# Reading the Interface of HyaD/HybD Family Hydrogenase Maturation Endopeptidase with a Two-Helix Minibinder

The target is a HyaD/HybD family hydrogenase maturation endopeptidase from Sulfurovum.

Target sequence: MKTIVIGVGNTLFKDDGIGVYAASYLKNNYAFSPHLEILDGGTMGLNLIGYLQAYEQVVILDTLSIDDEPGKLYRIPGEAFHGLGAQRNTAHEVEIIQMLEAGALYGLKARVTILGIVPEDITSVSIGLSSALEKQFSSYLQLVLDEITALGIKPRRTKERSLQTVIAELMGSDHR

Starting binder, the first reference: DREEKRRLKYIIRRMTEALRDQAYRLQRAEREGSKNAEELREQLRRVIKVERELEELEKELDKQ

Predicted starting complex, target first:
Amino acid sequence: MKTIVIGVGNTLFKDDGIGVYAASYLKNNYAFSPHLEILDGGTMGLNLIGYLQAYEQVVILDTLSIDDEPGKLYRIPGEAFHGLGAQRNTAHEVEIIQMLEAGALYGLKARVTILGIVPEDITSVSIGLSSALEKQFSSYLQLVLDEITALGIKPRRTKERSLQTVIAELMGSDHR
Amino acid sequence: DREEKRRLKYIIRRMTEALRDQAYRLQRAEREGSKNAEELREQLRRVIKVERELEELEKELDKQ
Repeated sequence: MKTIVIGVGNTLFKDDGIGVYAASYLKNNYAFSPHLEILDGGTMGLNLIGYLQAYEQVVILDTLSIDDEPGKLYRIPGEAFHGLGAQRNTAHEVEIIQMLEAGALYGLKARVTILGIVPEDITSVSIGLSSALEKQFSSYLQLVLDEITALGIKPRRTKERSLQTVIAELMGSDHR
Repeated sequence: DREEKRRLKYIIRRMTEALRDQAYRLQRAEREGSKNAEELREQLRRVIKVERELEELEKELDKQ
């Protein structure tokens, strides 16, 4: 069963980068059996349709614009995600909603799950996470690993790179 | 099909609106003198380009 994990968000806007950081952290510290495709800093908009065509299971890592405590974790099936229109959705949340609707219109059958975390700050232009989300990173990562395991993919830790190291390397290699 | 075209136009319109909001936020962040100004500028260019492509797609659907 072909599976992809896509970390989305804008790493220039503090907590909005957490999906990208989690994807990159997994990519740099874990091996998966069978193979799991992981995309850190994934492209938004129309490109999501391509992933819905190419993969049977799509796991999206993102912040959630939900009125709840910063750091609160959610597992949302794709068919339920459009019901979270809280009127303050980020641009990439709107893109996800609209592309899931387009995928349904075209009869695409990929199973989509959104693994979300409530942010503290997505408006400051700053690299890295708020204190609230730094404290919750390991719990968020465990949510992602549990989903991967539930999909029949066994994670095995291969390295012990810190989140700070992962962020620094991601930003240092940046936009080539 | 006519219903399919209507739904596609709605999807395109919603995405265009989201991209316009994102462009506004990026432009504001750039003007406020962020140390990441070049990266913000590049993101803004990409967002504007995609917005224009979506507008053209909507126009093509209107011709049908």

Every structure and every binding outcome below comes from a structure prediction model; none is measured in an assay.

## The two helices

The first mutant carries two substitutions on helix 2 of the binder, Q43S and K49D. The reference has no confidently predicted pose, so neither old residue can be assigned a contact. Classify the effect of Q43S with K49D on interface affinity: enhancing, neutral, or detrimental?

Prediction: Detrimental. The mutant also lacks a trustworthy pose, so no contact explains the drop, and the two substitutions cannot be told apart. The reference stays.

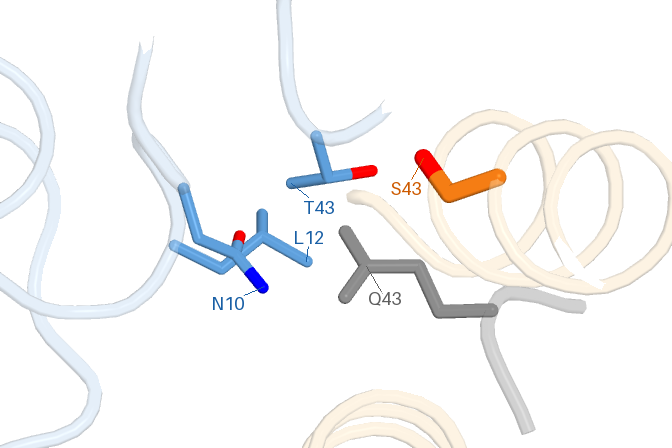
Close-up of Q43S, with the old side chain in gray, the new one in orange and the target's N10, L12 and T43 in blue. Each close-up shows one of several predicted models, with close polar atoms joined by dashes; the text goes by what most predictions agree on, which may be fewer bonds.

On helix 1, A29Y replaces a very small side chain with a large aromatic one. The contacts of A29 are still unknown. Does A29Y strengthen or weaken the complex with the target?

Prediction: Weakens it. Y29 has no reliable contacts either, so the structure offers no reason. The reference is again unchanged.

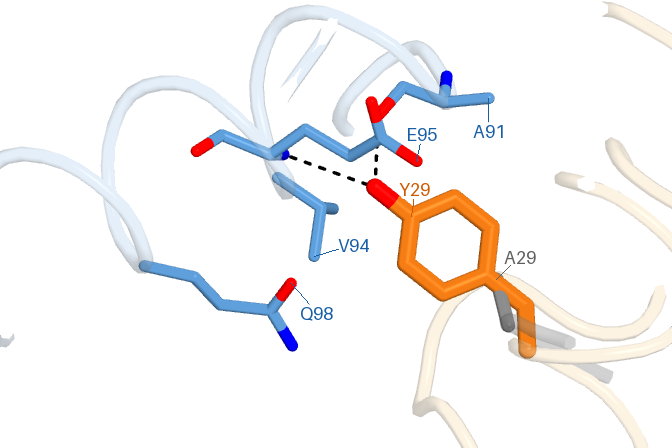
Close-up of A29Y, with the old binder laid onto the new pose and the target's A91, V94, E95 and Q98 drawn.

The next mutant combines two helix 2 substitutions: E39A removes a negative charge, and V50F brings in an aromatic ring. The old residues have no assignable contacts. Is binding impaired by E39A with V50F?

Prediction: Not at all; it's enhanced, and this mutant becomes the reference. Contacts can now be read: A39 packs against the target's L12, and F50 against G45 and L46. Both new side chains are nonpolar, which probably suits these neighbors, but the gain belongs to the pair.

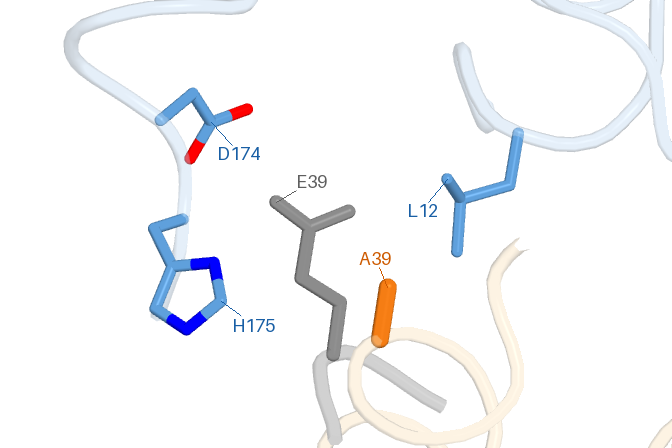
Close-up of E39A, with the target's L12, D174 and H175 drawn.

## Helix 1 near Q98 and helix 2 near N10

I11L and F50L come together. In the reference, I11 on helix 1 packs against the target's Q98, E101 and A102, while F50 on helix 2 rests on G45 and L46. How does I11L with F50L look for binding?

Prediction: Poor; binding deteriorates. The confident pose is lost, so no new contacts can be listed. Both replacements remain hydrophobic, which suggests that side-chain shape matters at one or both positions. The reference is kept.

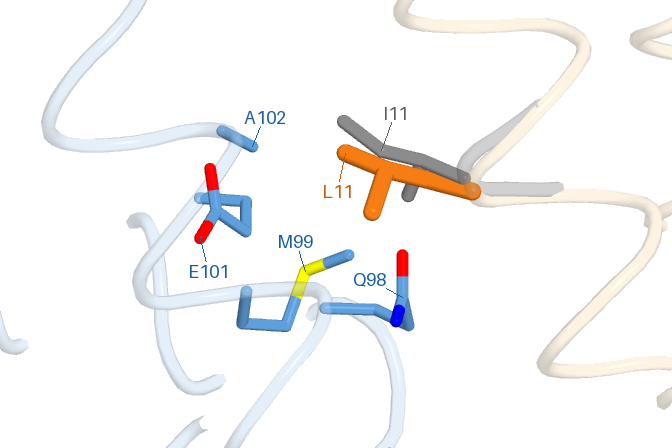
Close-up of I11L, with the mutant laid onto the earlier design's pose and the target's Q98, M99, E101 and A102 drawn.

Q43N shortens a helix 2 side chain while keeping its amide group. Q43 hydrogen-bonds to the target's N10 and packs against L12. Classify the effect of Q43N on interface affinity: enhancing, neutral, or detrimental?

Prediction: Detrimental. N43 has no dependable contacts in the model. Since the chemical group is the same, the shorter reach of asparagine is a likely reason. The reference does not change.

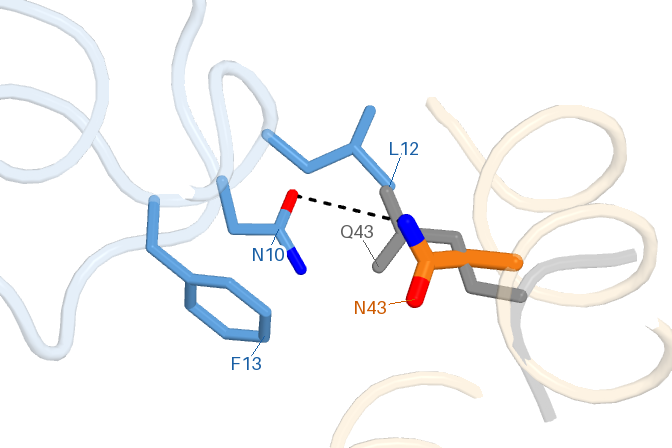
Close-up of Q43N, with the target's N10, L12 and F13 drawn.

## The loop between the helices, and position 50

N36F swaps a polar loop residue for an aromatic one. N36 makes only slight contact with the target's V125. Does N36F strengthen or weaken the complex with the target?

Prediction: Strengthens it, by a large margin, and the mutant is the new reference. F36 packs against the target's L12, V125 and I127. A large hydrophobic ring probably suits these three nonpolar residues far better than a small polar amide.

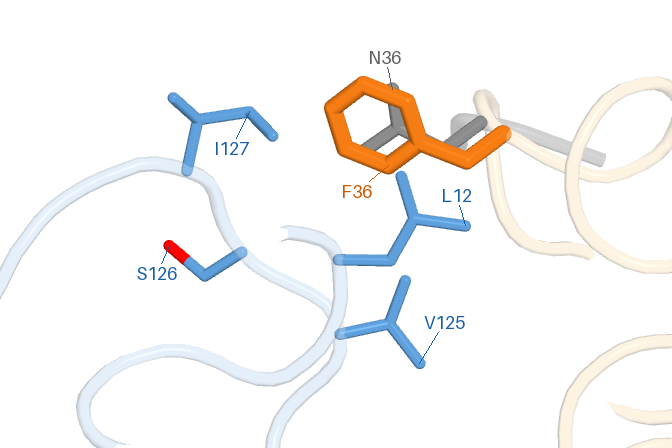
Close-up of N36F, with the target's L12, V125, S126 and I127 drawn.

F50L now appears alone. F50 packs against the target's G45 and L46. Is binding impaired by F50L?

Prediction: No, it's preserved, at about the same level. L50 holds no steady contact with the target, so the ring's packing seems to add little here. This makes I11L the likelier source of the earlier loss with F50L, though that mutant was built on a different reference. The F50 version is carried on.

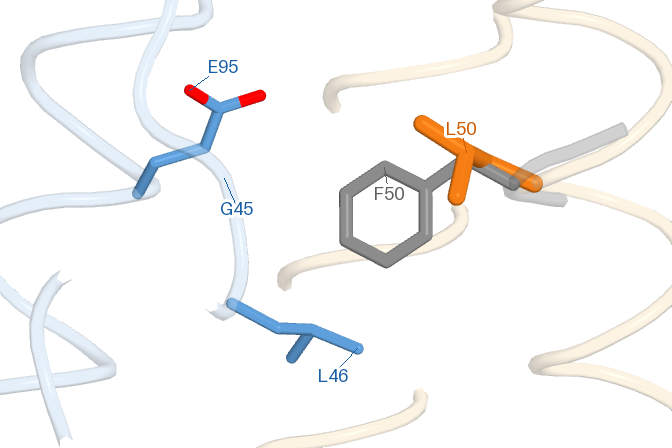
Close-up of F50L, with the target's G45, L46 and E95 drawn.

F36I keeps the loop position hydrophobic but removes the ring. F36 packs against the target's L12, V125 and I127. How does F36I look for binding?

Prediction: Very poor; binding deteriorates sharply. The model no longer places the binder with confidence. Isoleucine is smaller and not aromatic, so it probably fills this nonpolar site less well. F36 remains in the reference.

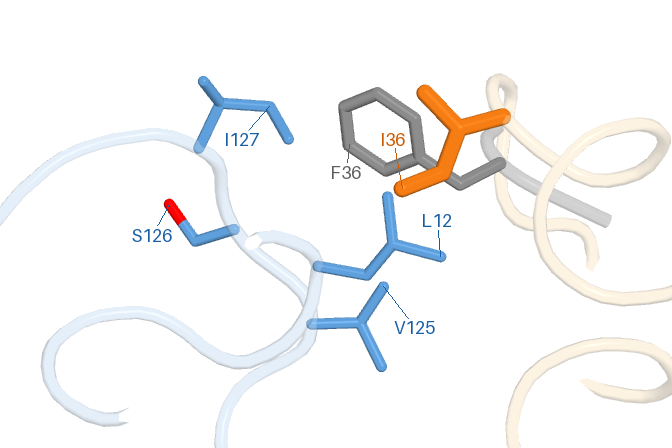
Close-up of F36I, with the target's L12, V125, S126 and I127 drawn.

M15L on helix 1 and F36M in the loop are tested as a pair. M15 packs against the target's L46, E95, Q98 and M99; F36 covers L12, V125 and I127. Classify the effect of M15L with F36M on interface affinity: enhancing, neutral, or detrimental?

Prediction: Strongly detrimental. No reliable pose remains. Loss of the aromatic ring at position 36 is a plausible cause, in line with F36I, but this pair cannot prove it. The reference stands.

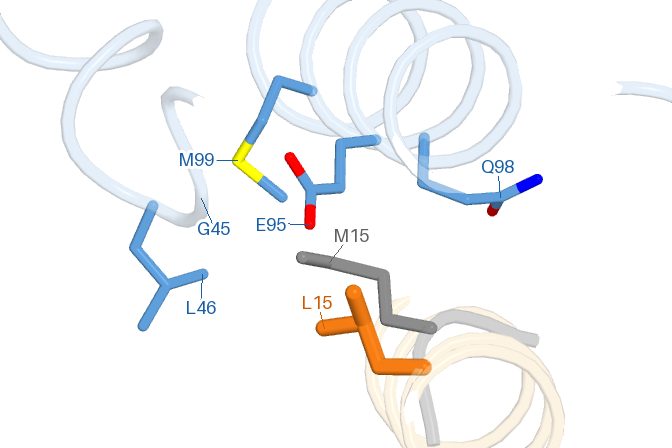
Close-up of M15L, with the mutant laid onto the earlier design's pose and the target's G45, L46, E95, Q98 and M99 drawn.

## The start of helix 1, and its partners along both helices

R7S removes a positive charge near the start of helix 1. R7 forms a salt bridge with the target's E101 and packs against L105. Does R7S strengthen or weaken the complex with the target?

Prediction: Does neither; binding is about the same. S7 loses the salt bridge but still packs against L105. The charge pair therefore seems to contribute little overall. R7 stays in the reference.

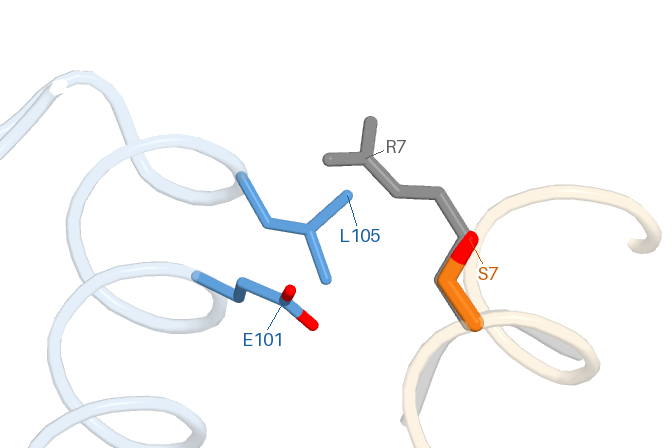
Close-up of R7S, with the target's E101 and L105 drawn.

Four substitutions now arrive at once: E4D and L8E on helix 1, L40K and F50V on helix 2. E4 packs against the target's L105 and hydrogen-bonds to Y106; L8 packs against both of those residues. L40 packs against L12 and F13, and F50 against G45 and L46. Is binding impaired by this set?

Prediction: Yes, severely impaired. The confident pose disappears. Two of the changes put charge where leucine meets nonpolar or aromatic target residues, a likely problem, but the set does not assign blame. The reference is retained.

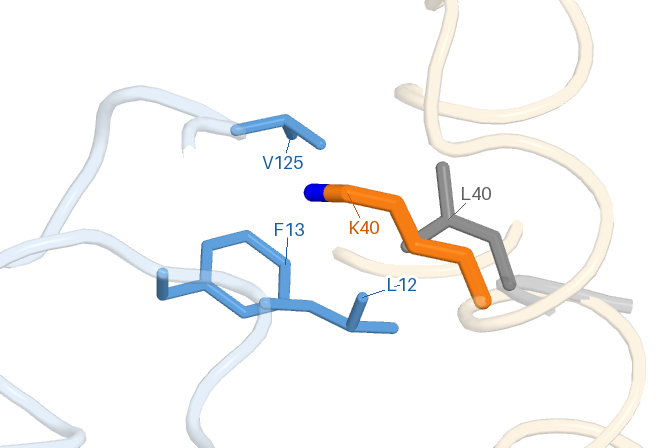
Close-up of L40K, with the mutant laid onto the earlier design's pose and the target's L12, F13 and V125 drawn.

Q43S and F50L are paired on helix 2. Q43 hydrogen-bonds to the target's N10 and packs against L12, while F50 packs against G45 and L46. How does Q43S with F50L look for binding?

Prediction: Very poor; binding falls steeply, with no dependable pose. F50L alone is neutral in this same reference, so Q43S, or its combination with F50L, is the probable cause. Serine is much shorter than glutamine. The reference holds.

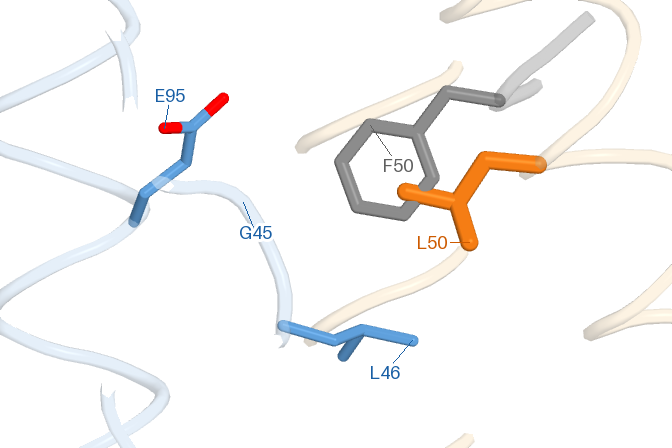
Close-up of F50L, with the mutant laid onto the earlier design's pose and the target's G45, L46 and E95 drawn.

A18I enlarges a helix 1 side chain, and F36L again changes the loop. A18 packs against the target's A91 and V94; F36 packs against L12, V125 and I127. Classify the effect of A18I with F36L on interface affinity: enhancing, neutral, or detrimental?

Prediction: Strongly detrimental, with the confident pose gone. Removing the ring at position 36 may be enough, as F36I suggests. Whether the bulkier I18 also hurts is unresolved. The reference remains.

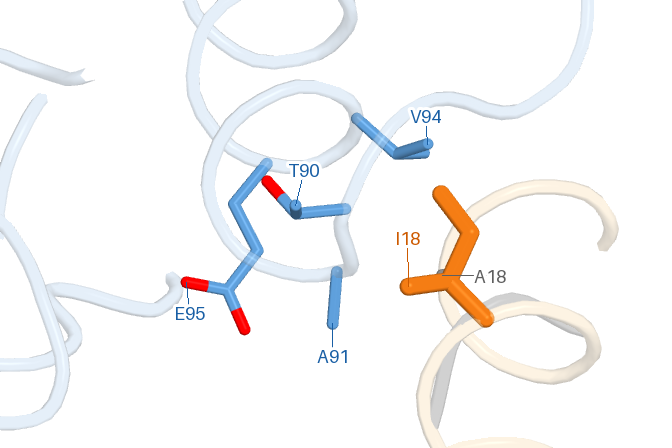
Close-up of A18I, with the mutant laid onto the earlier design's pose and the target's T90, A91, V94 and E95 drawn.

L40A trims a helix 2 leucine to a much smaller side chain. L40 packs against the target's L12 and F13. Does L40A strengthen or weaken the complex with the target?

Prediction: Weakens it greatly. A40 only grazes L12. Elsewhere, the binder's R25 packs against F13, R28 hydrogen-bonds to the backbone of T123, and A29 packs against V125, yet these gains do not compensate. Lost hydrophobic bulk is the likely reason. L40 is kept.

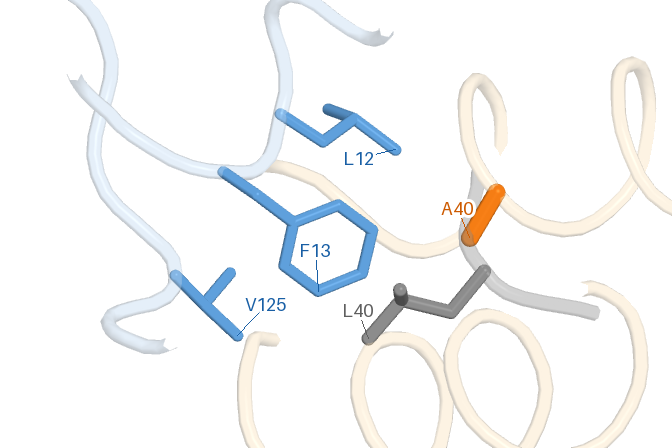
Close-up of L40A, with the target's L12, F13 and V125 drawn.

L8Q puts a polar amide where helix 1 has a leucine. L8 packs against the target's L105 and Y106. Is binding impaired by L8Q?

Prediction: Yes, badly impaired. No confident contacts survive. A polar side chain is probably a poor replacement for leucine against this largely hydrophobic pair. The reference is unaltered.

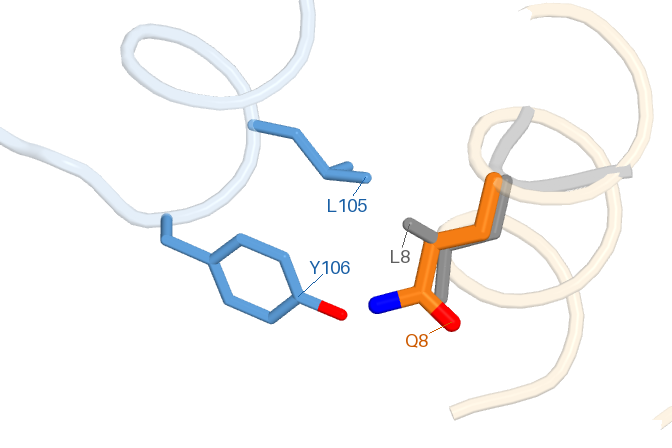
Close-up of L8Q, with the mutant laid onto the earlier design's pose and the target's L105 and Y106 drawn.

R14Y on helix 1 and F50W on helix 2 both introduce aromatic side chains. R14 packs against the target's Q98, and F50 against G45 and L46. How does R14Y with F50W look for binding?

Prediction: Very poor; binding drops heavily. The pose is no longer reliable, so the contacts do not show which substitution is responsible. Neither is carried forward.

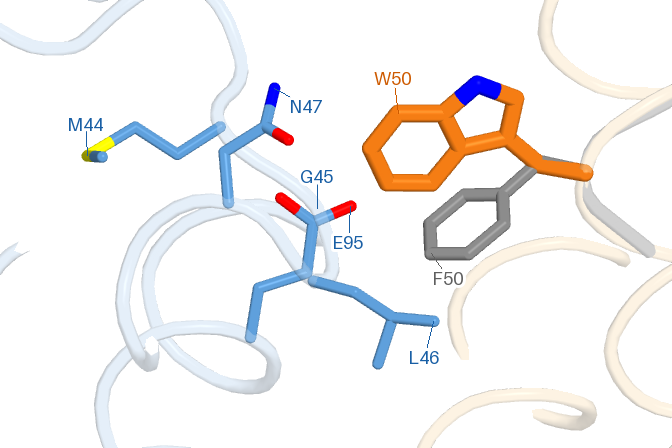
Close-up of F50W, with the mutant laid onto the earlier design's pose and the target's M44, G45, L46, N47 and E95 drawn.

## The middle of helix 1 and its surroundings

L19Y replaces an aliphatic side chain with an aromatic one bearing a hydroxyl. L19 makes only marginal contact with the target's E95. Classify the effect of L19Y on interface affinity: enhancing, neutral, or detrimental?

Prediction: Enhancing, and the mutant becomes the reference. Y19 packs against the target's A91 and E95 and hydrogen-bonds to E95. Tyrosine's mix of ring and polar hydroxyl probably suits this site. Meanwhile, the binder's F50 packs against T43 instead of L46.

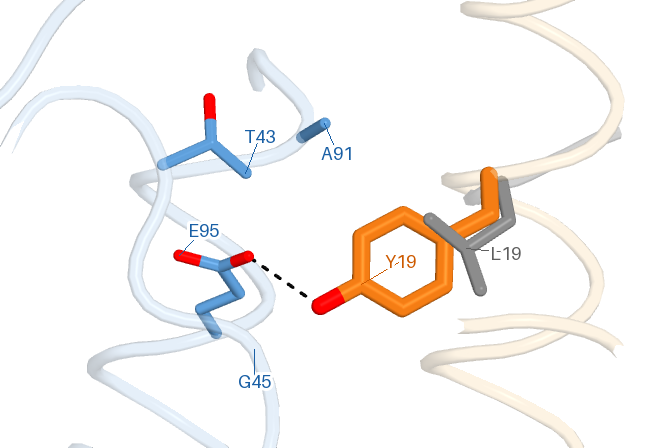
Close-up of L19Y, with the target's T43, G45, A91 and E95 drawn.

The next mutant has four substitutions: E4K, M15L and D21R on helix 1, and G33N in the loop. E4 packs against the target's L105, M15 against L46, E95, Q98 and M99, and D21 forms a salt bridge with R88. G33 has no steady contact. Does this set strengthen or weaken the complex with the target?

Prediction: Strengthens it, and the set joins the reference. N33 now packs against V125, and L15 against V94, E95 and Q98. K4 and R21 touch the target only lightly, the salt bridge to R88 is gone, and F50 no longer packs against T43. These mixed contacts do not explain the gain, which belongs to the set.

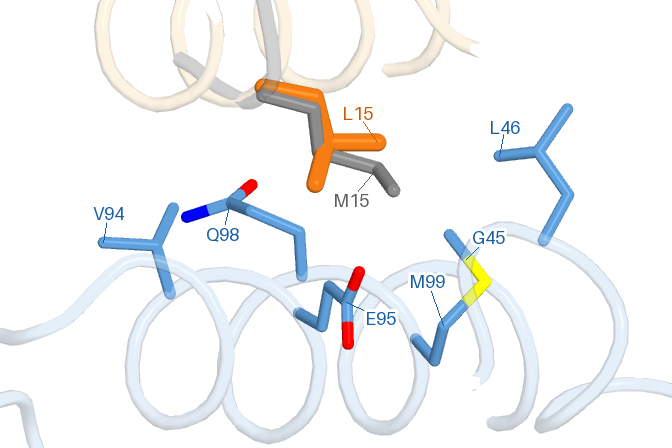
Close-up of M15L, with the target's G45, L46, V94, E95, Q98 and M99 drawn.

R14N on helix 1 and L54V on helix 2 both shorten side chains. R14 packs against the target's Q98, and L54 against L46. Is binding impaired by R14N with L54V?

Prediction: Yes, severely impaired. The confident pose is lost, and the pair leaves open which substitution matters. Reduced reach at one or both positions is a possible reason. The reference stays.

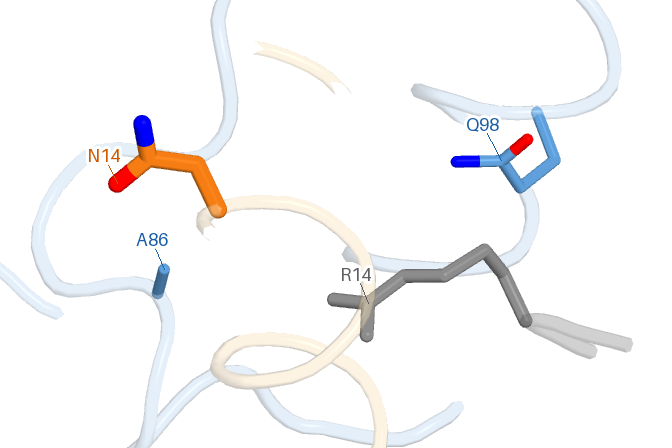
Close-up of R14N, with the mutant laid onto the earlier design's pose and the target's A86 and Q98 drawn.

The best design overall is therefore the mutant that adds E4K, M15L, D21R and G33N to the earlier gains E39A, V50F, N36F and L19Y. It is predicted to bind far better than the starting binder, with a confident interface.

Final binder: DREKKRRLKYIIRRLTEAYRRQAYRLQRAERENSKFAEALREQLRRVIKFERELEELEKELDKQ

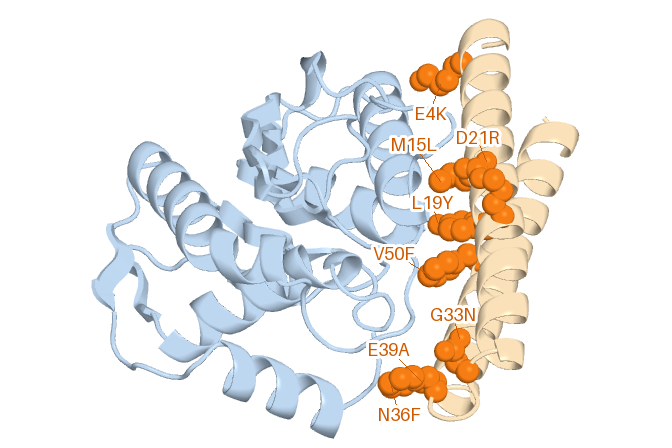
The whole final complex, with the target in pale blue, the binder in pale orange and the side chains that differ from the start as orange spheres.

## What this target wants from a binder

The predictions favor a hydrophobic core with a few well-placed polar contacts. In the loop, position 36 wants phenylalanine: it gains greatly over asparagine, isoleucine alone fails, and the mutants with methionine or leucine fail too, though each carries a second change. On helix 2, L40 should keep its bulk against the target's L12 and F13. On helix 1, L8 should stay hydrophobic against L105 and Y106.

Polar groups help where they have a partner. Glutamine at position 43 reaches the target's N10, and the shorter asparagine is predicted to be worse. Tyrosine at position 19 suits A91 and E95.

Other positions give looser guidance. R7 can become serine at little predicted cost, and F50 can become leucine. Alanine at 39 and leucine at 15 sit in improved combinations, but neither is proven alone. I11, R14, A18 and L54 all touch the target, yet their substitutions were tested only in pairs, so keeping them is the cautious choice.

What the predictions advise against is trimming L40, placing a polar side chain at position 8, shortening Q43, or giving up the aromatic ring at position 36.